The target is a T9SS type A sorting domain-containing protein from a Rhodothermales bacterium.

Target sequence: MNHISFTRATGTSVEADGPDAGFELYQSFPNPATSSTTVAYSLPNSAEISLALYDRTGKLVRRIDSGSRPPGRYELEIDTSGLSGGVYFYRLSANGRSVTKSVTVL

Starting binder sequence: DGLRLVSAEEADRLLEEIQRLAARASPGQQRLVDDAYDIQFQLARARRAARAAAEAGDEERRRRQVRRARRFYRELRRRLRRLAREVLQ

A model of the two together, with the target as the first chain:
């Protein structure tokens, strides 16, 4: 299991997700990655999410995160040390929408 | 038949173009970059499905997925022309 951090403020503090926050998937860092990269996303509303990593041919490599999530920002570390070098896609699906970004693994 | 699957080389060239344009894109252009990566992903999936159908001898499904891959390829080229105009002007 990759390291997962939950960064959403609970109950008493939701100002981090003000009107300007939207459903977003952020560029992972570092990119290129040598042993790991951190993926972040934000949800404006509760959603059932699926976050997965695919190789350049569209083959599923790893399920990174899934399940019901409250509004907020999330960060997850992806261990890339066992992956072949090359371009990978990470894709977040939520509420019938999907966003795809790439990361290069060295 | 005369129905040709978009090649790996054709798909790779478009991926490289996305990466070049993305490296120069402003924060305001990130949605266009995201859309391009999404279509590239769908192209890759359609190519995989076409190849799997060919291996299974499912000719009807193979043709369907080949046409689907062609549609994503054309759409991605259109999106990249638009993105290039915005990034490179």

All structures and binding outcomes here are predicted by computation, not measured.

## Candidate 1

What does D12E, in the binder's first helix, do to the starting design?

Result: It is predicted to be neutral and is not kept. The binder shifts, but glutamate, one methylene longer than aspartate, preserves the charge and the salt bridge to target loop residue R56.

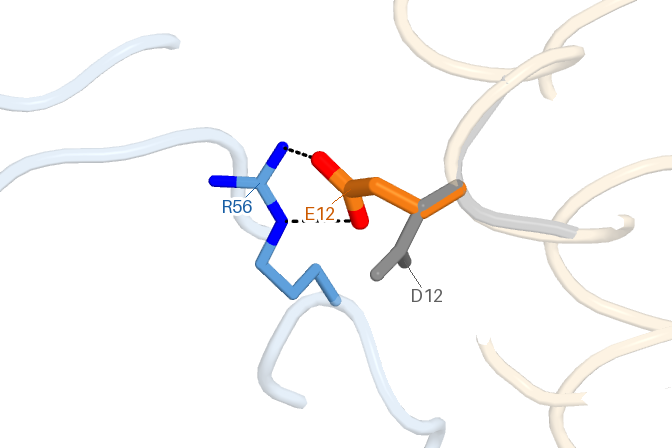
D12E near target R56, with the old binder overlaid on the new pose, the old side chain gray, the new one orange and the target blue. Only one of the repeated predictions is pictured each time, with dashes for its possible hydrogen bonds; the text follows the consensus of the predictions, so the two can differ.

## Candidate 2

How does F41I, in the second helix, fare?

Result: Computed binding is about level, so the starting design stays. Phenylalanine lies against target strand residues Y54, F89, R91 and T100. The smaller isoleucine retains Y54 and F89, and some contacts elsewhere come and go. Covering those aromatic rings may be enough to hold level.

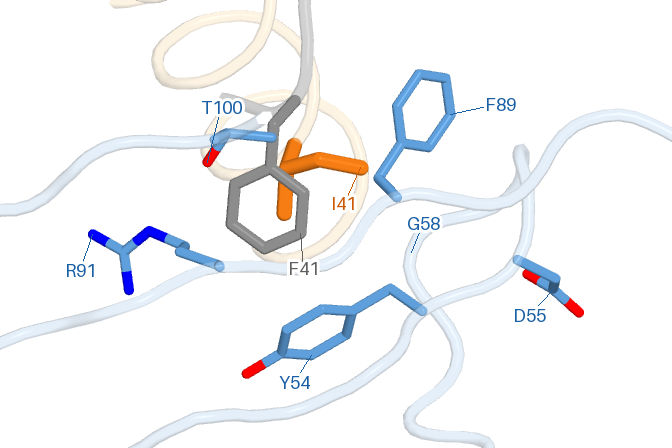
F41I beside target Y54, F89, R91 and T100.

## Candidate 3

What follows from F41W+R48Y, both in the second helix?

Result: The pair is expected to enhance affinity and is carried forward. W41 offers a larger ring to target Y54, F89, R91 and T100. Y48 keeps arginine's contacts with target loop residues G58 and K59, but not T57. Binder R45 gains target Y54, while binder A44 loses its packing against T57. Broader aromatic packing may help, though neither substitution can be credited alone.

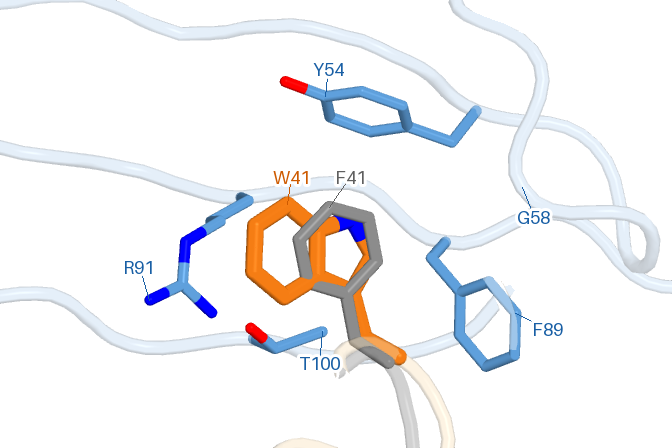
F41W among target Y54, F89, R91 and T100.

## Candidate 4

How does D12E behave in this updated design?

Result: It scores below candidate 3 in predicted binding and is dropped. Either acid forms a salt bridge with target R56, so the contacts do not explain the decline.

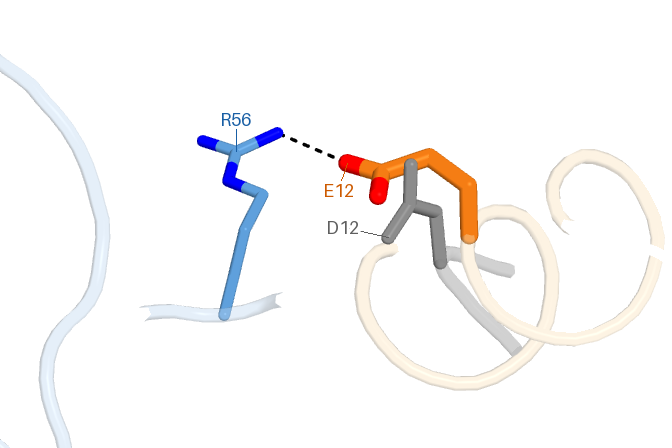
D12E next to target R56.

## Candidate 5

What is the effect of R45K+Y48S in the second helix?

Result: Computed binding goes down sharply, and candidate 3 stands. Binder R45 rests against target Y54 and G58 and hydrogen-bonds to the G58 backbone, whereas lysine only grazes the loop. S48 trades tyrosine's packing for a hydrogen bond to the target's T57 backbone. Lost packing at either position could be responsible.

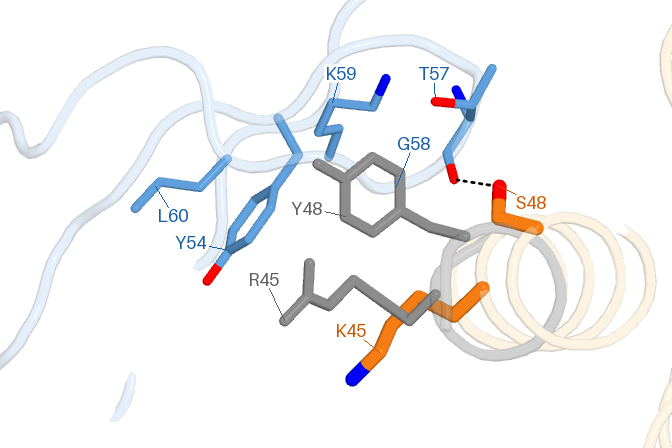
R45K+Y48S with target Y54, T57, G58 and K59.

## Candidate 6

What happens with Y37F, which removes a hydroxyl from the second helix?

Result: Predicted affinity is essentially unchanged, and Y37 stays. The ring still meets target strand residue S102, but the hydrogen bond to it disappears, suggesting that this bond adds little.

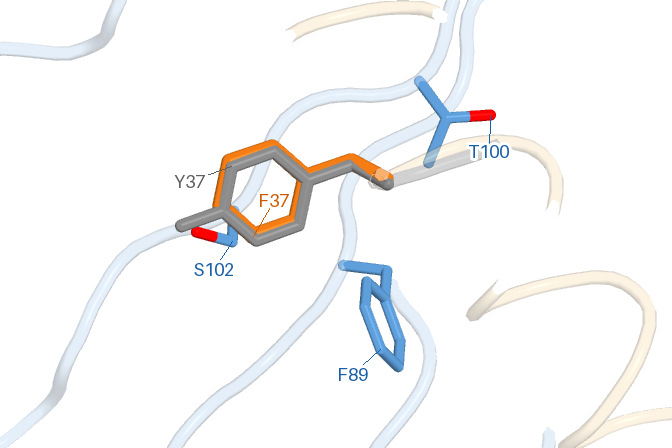
Y37F near target F89, T100 and S102.

## Candidate 7

How does the second-helix pair D34S+R45Q compare with candidate 3?

Result: It is a far poorer predicted binder and is discarded. S34 replaces a salt bridge to target K101 with a hydrogen bond to the T100 backbone. Q45 keeps the bond to the target's G58 backbone but loses arginine's packing against Y54 and G58; binder Y48 also leaves G58. The two effects cannot be separated here.

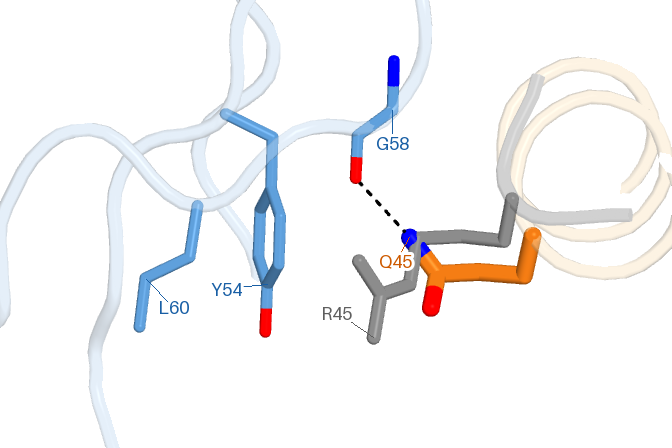
R45Q beside target Y54, G58 and L60.

## Candidate 8

What does E17R+A22K do in the first helix?

Result: Computed binding goes up, making this the best design so far. Unlike alanine, K22 reaches target loop residue Q27 with a hydrogen bond. Position 17 has no lasting target contact before or after. Elsewhere, binder R31 gains a salt bridge to target D20. Lysine's reach is a plausible cause, but is not tested alone.

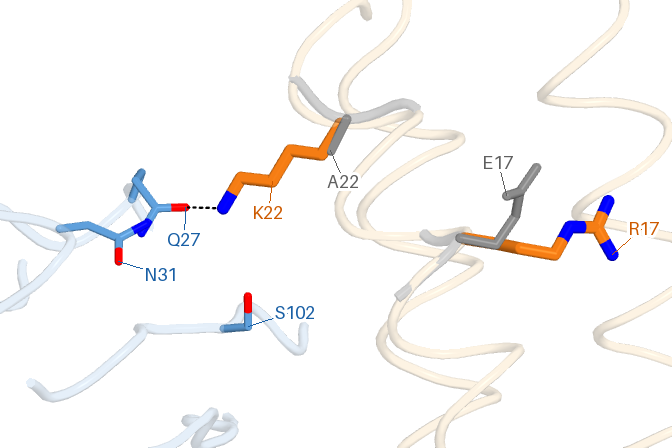
E17R+A22K, with target Q27, N31 and S102.

## Candidate 9

How does Y37T, placing a small branched residue in the second helix, fare?

Result: It is predicted to be beneficial and is kept. Threonine retains contact with target F89 and T100, adds K101 and gives up S102. Binder K22 now hydrogen-bonds to S102 and binder Q19 meets target V87, although the R31 salt bridge is lost. Removing the ring may give K22 room.

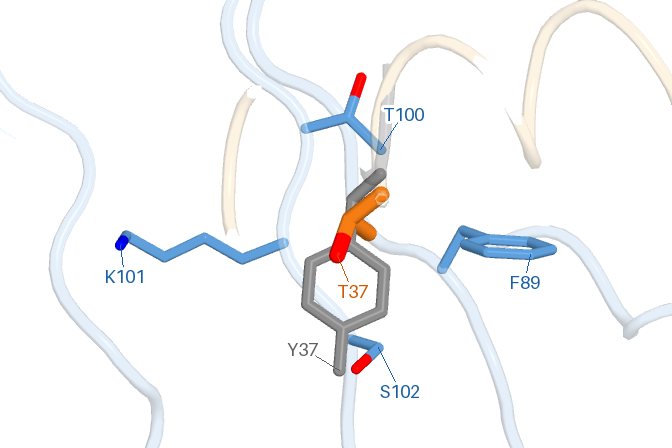
Y37T among target F89, T100, K101 and S102.

## Candidate 10

What comes of R51Q in the second helix?

Result: Predicted binding roughly matches candidate 9, which stays. Arginine only brushes target T57 and glutamine makes no stable contact, so there is probably little to lose.

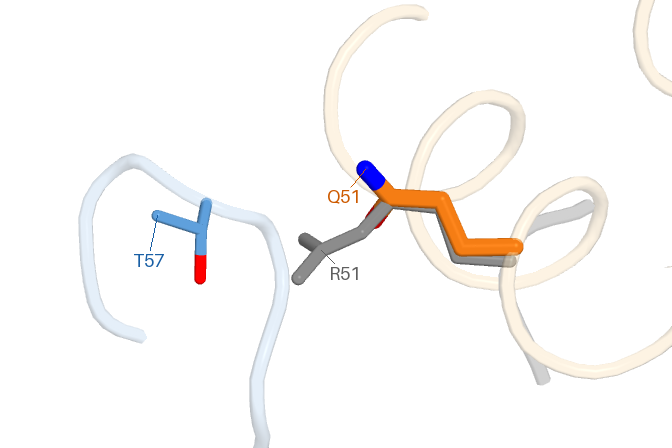
R51Q near target T57.

## Candidate 11

What about D12E+R51K, spanning both helices?

Result: The pair is predicted to be neutral and is not adopted. E12 turns a glancing contact with target R56 into a salt bridge, while K51 loses the faint touch on target T57. The bridge may gain little because water competes for both charges.

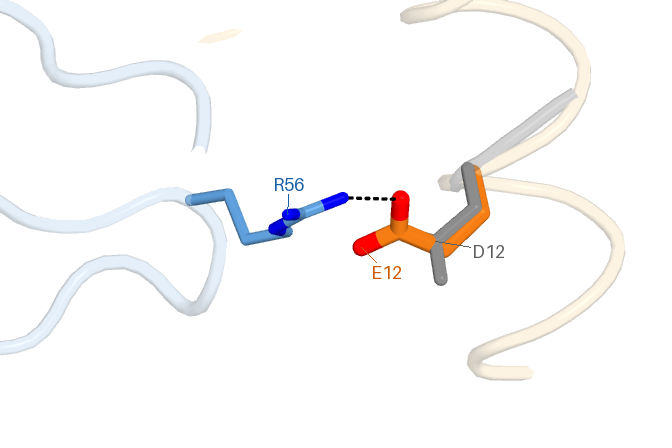
D12E with target R56.

## Candidate 12

How does K22R+R45L, in the first and second helices respectively, perform?

Result: It is expected to reduce affinity greatly, so candidate 9 stands. R22 lacks lysine's hydrogen bonds to target Q27 and S102. Leucine's side chain cannot hydrogen-bond to the target's G58 backbone, and it also loses Y54. Either loss could matter.

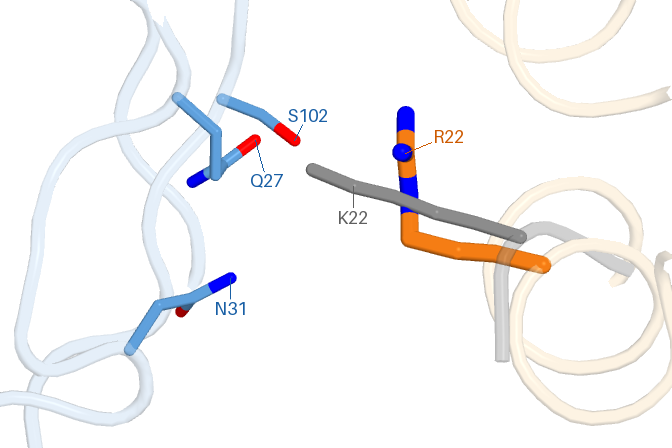
K22R beside target Q27, N31 and S102.

## Candidate 13

What does the first-helix charge reversal D12K do?

Result: Computed binding holds steady, and D12 is retained. Aspartate only skims target R56 in this design and lysine has no consistent partner, suggesting a peripheral position.

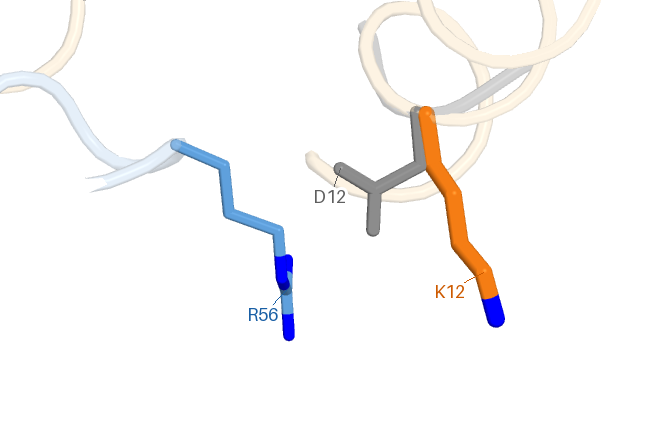
D12K near target R56.

## Candidate 14

What happens when L15K+D34S alters both helices?

Result: The pair is predicted to be strongly deleterious and is rejected. The binder cannot be placed reliably, so its new contacts are unknown. Previously, binder L15 nestled against target R56, V87 and F89, and binder D34 paired with target K101. A charge in that largely hydrophobic patch may be costly, though D34S could contribute.

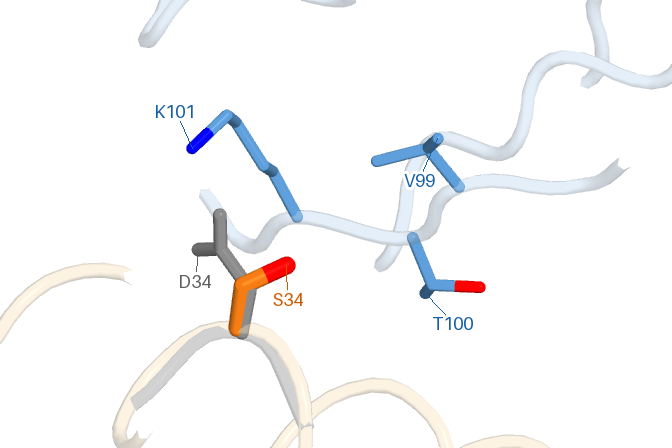
D34S near target V99, T100 and K101, with the variant overlaid on the earlier design's pose.

## Candidate 15

How does D34L, in the second helix, compare with the best design so far?

Result: It is an equivalent predicted binder, leaving candidate 9 in place. Leucine forfeits the salt bridge but lies against target V99 and K101. Nonpolar contact may compensate for the lost charge pair.

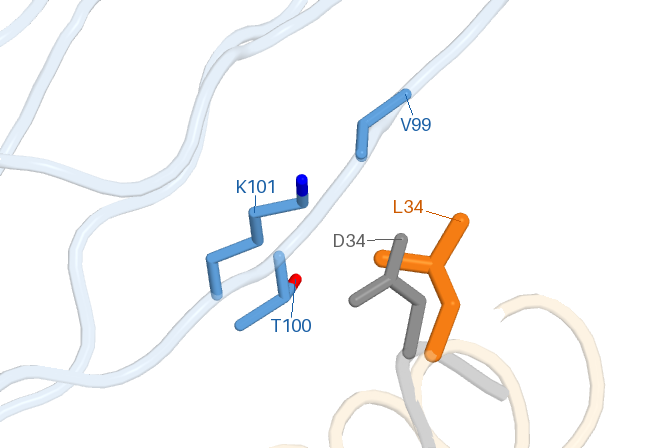
D34L beside target V99, T100 and K101.

## Candidate 16

What is the effect of Q19W+R45V, in the first and second helices respectively?

Result: Predicted binding falls far below candidate 9, and neither is kept. Despite its size, W19 loses glutamine's contact with target V87 and finds no steady replacement. The short V45 scarcely reaches target G58, losing arginine's backbone hydrogen bond and Y54 contact. Both substitutions may contribute.

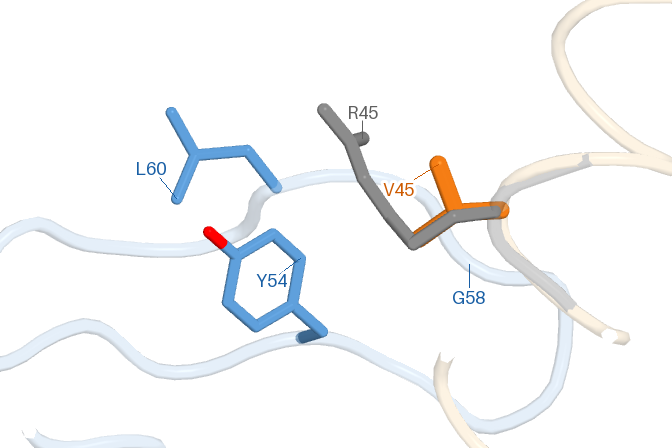
R45V with target Y54, G58 and L60.

## Candidate 17

What does K22R+A44R, placing an arginine in each of these helices, do?

Result: Computed binding goes down, and the pair is dropped. Where alanine made only light contact, R44 hydrogen-bonds to the target's R56 backbone and leans on F89. However, R22 loses the bonds to target Q27 and S102 and sits near the like-charged K101. Binder L15, Q19 and D34 also lose some packing. These costs seem to outweigh the gains.

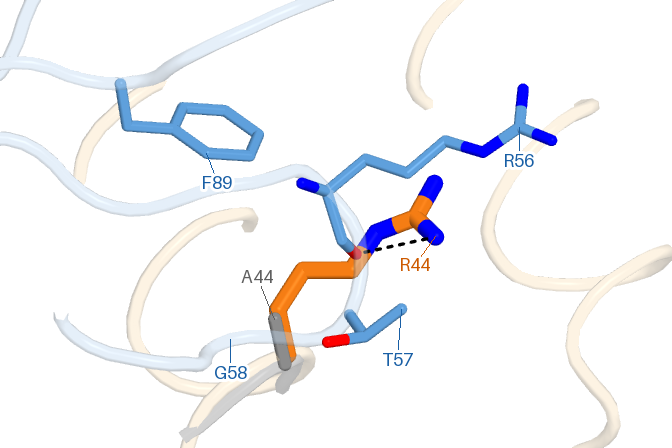
A44R among target R56, T57, G58 and F89.

## What this target wants

The best design overall is candidate 9, a far better predicted binder than the start, with a confidently modelled interface. It carries E17R+A22K+Y37T+F41W+R48Y.

Final sequence: DGLRLVSAEEADRLLERIQRLKARASPGQQRLVDDATDIQWQLARARYAARAAAEAGDEERRRRQVRRARRFYRELRRRLRRLAREVLQ

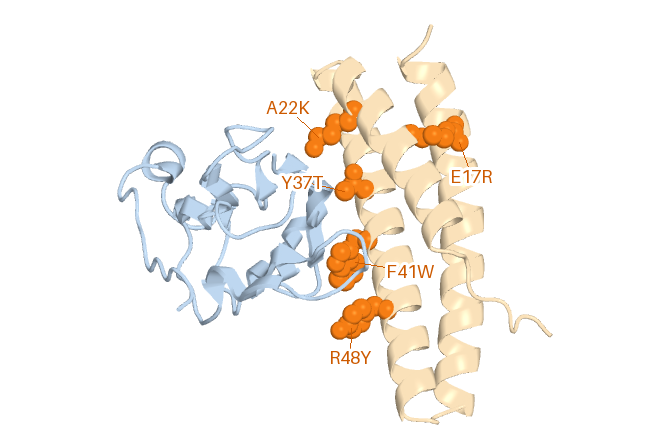
The final complex, with the target pale blue, the binder pale orange and side chains changed from the start as orange spheres.

The predictions favor hydrophobic cover for the target's strands: binder L15 over V87 and F89, and binder W41 over Y54 and F89. Tryptophan arrives together with Y48, which lies against the target's G58 and K59 loop, so they share the credit.

Around this core, they favor binder R45, which both packs and bonds to the target backbone, and K22 reaching target Q27 and S102 alongside a small threonine at 37. Binder position 34 accepts aspartate or leucine against target K101. Binder D38 pairs with target R91 and binder Q40 contacts F89, though neither is varied. Changes at binder positions 12 and 51 bring no predicted gain.

In the binder, the predictions disfavor replacing R45, even with lysine, as well as L15K, K22R and D34S. Each warning comes from paired substitutions, so individual blame is uncertain; the most consistent is at R45, where every replacement accompanies a large predicted loss.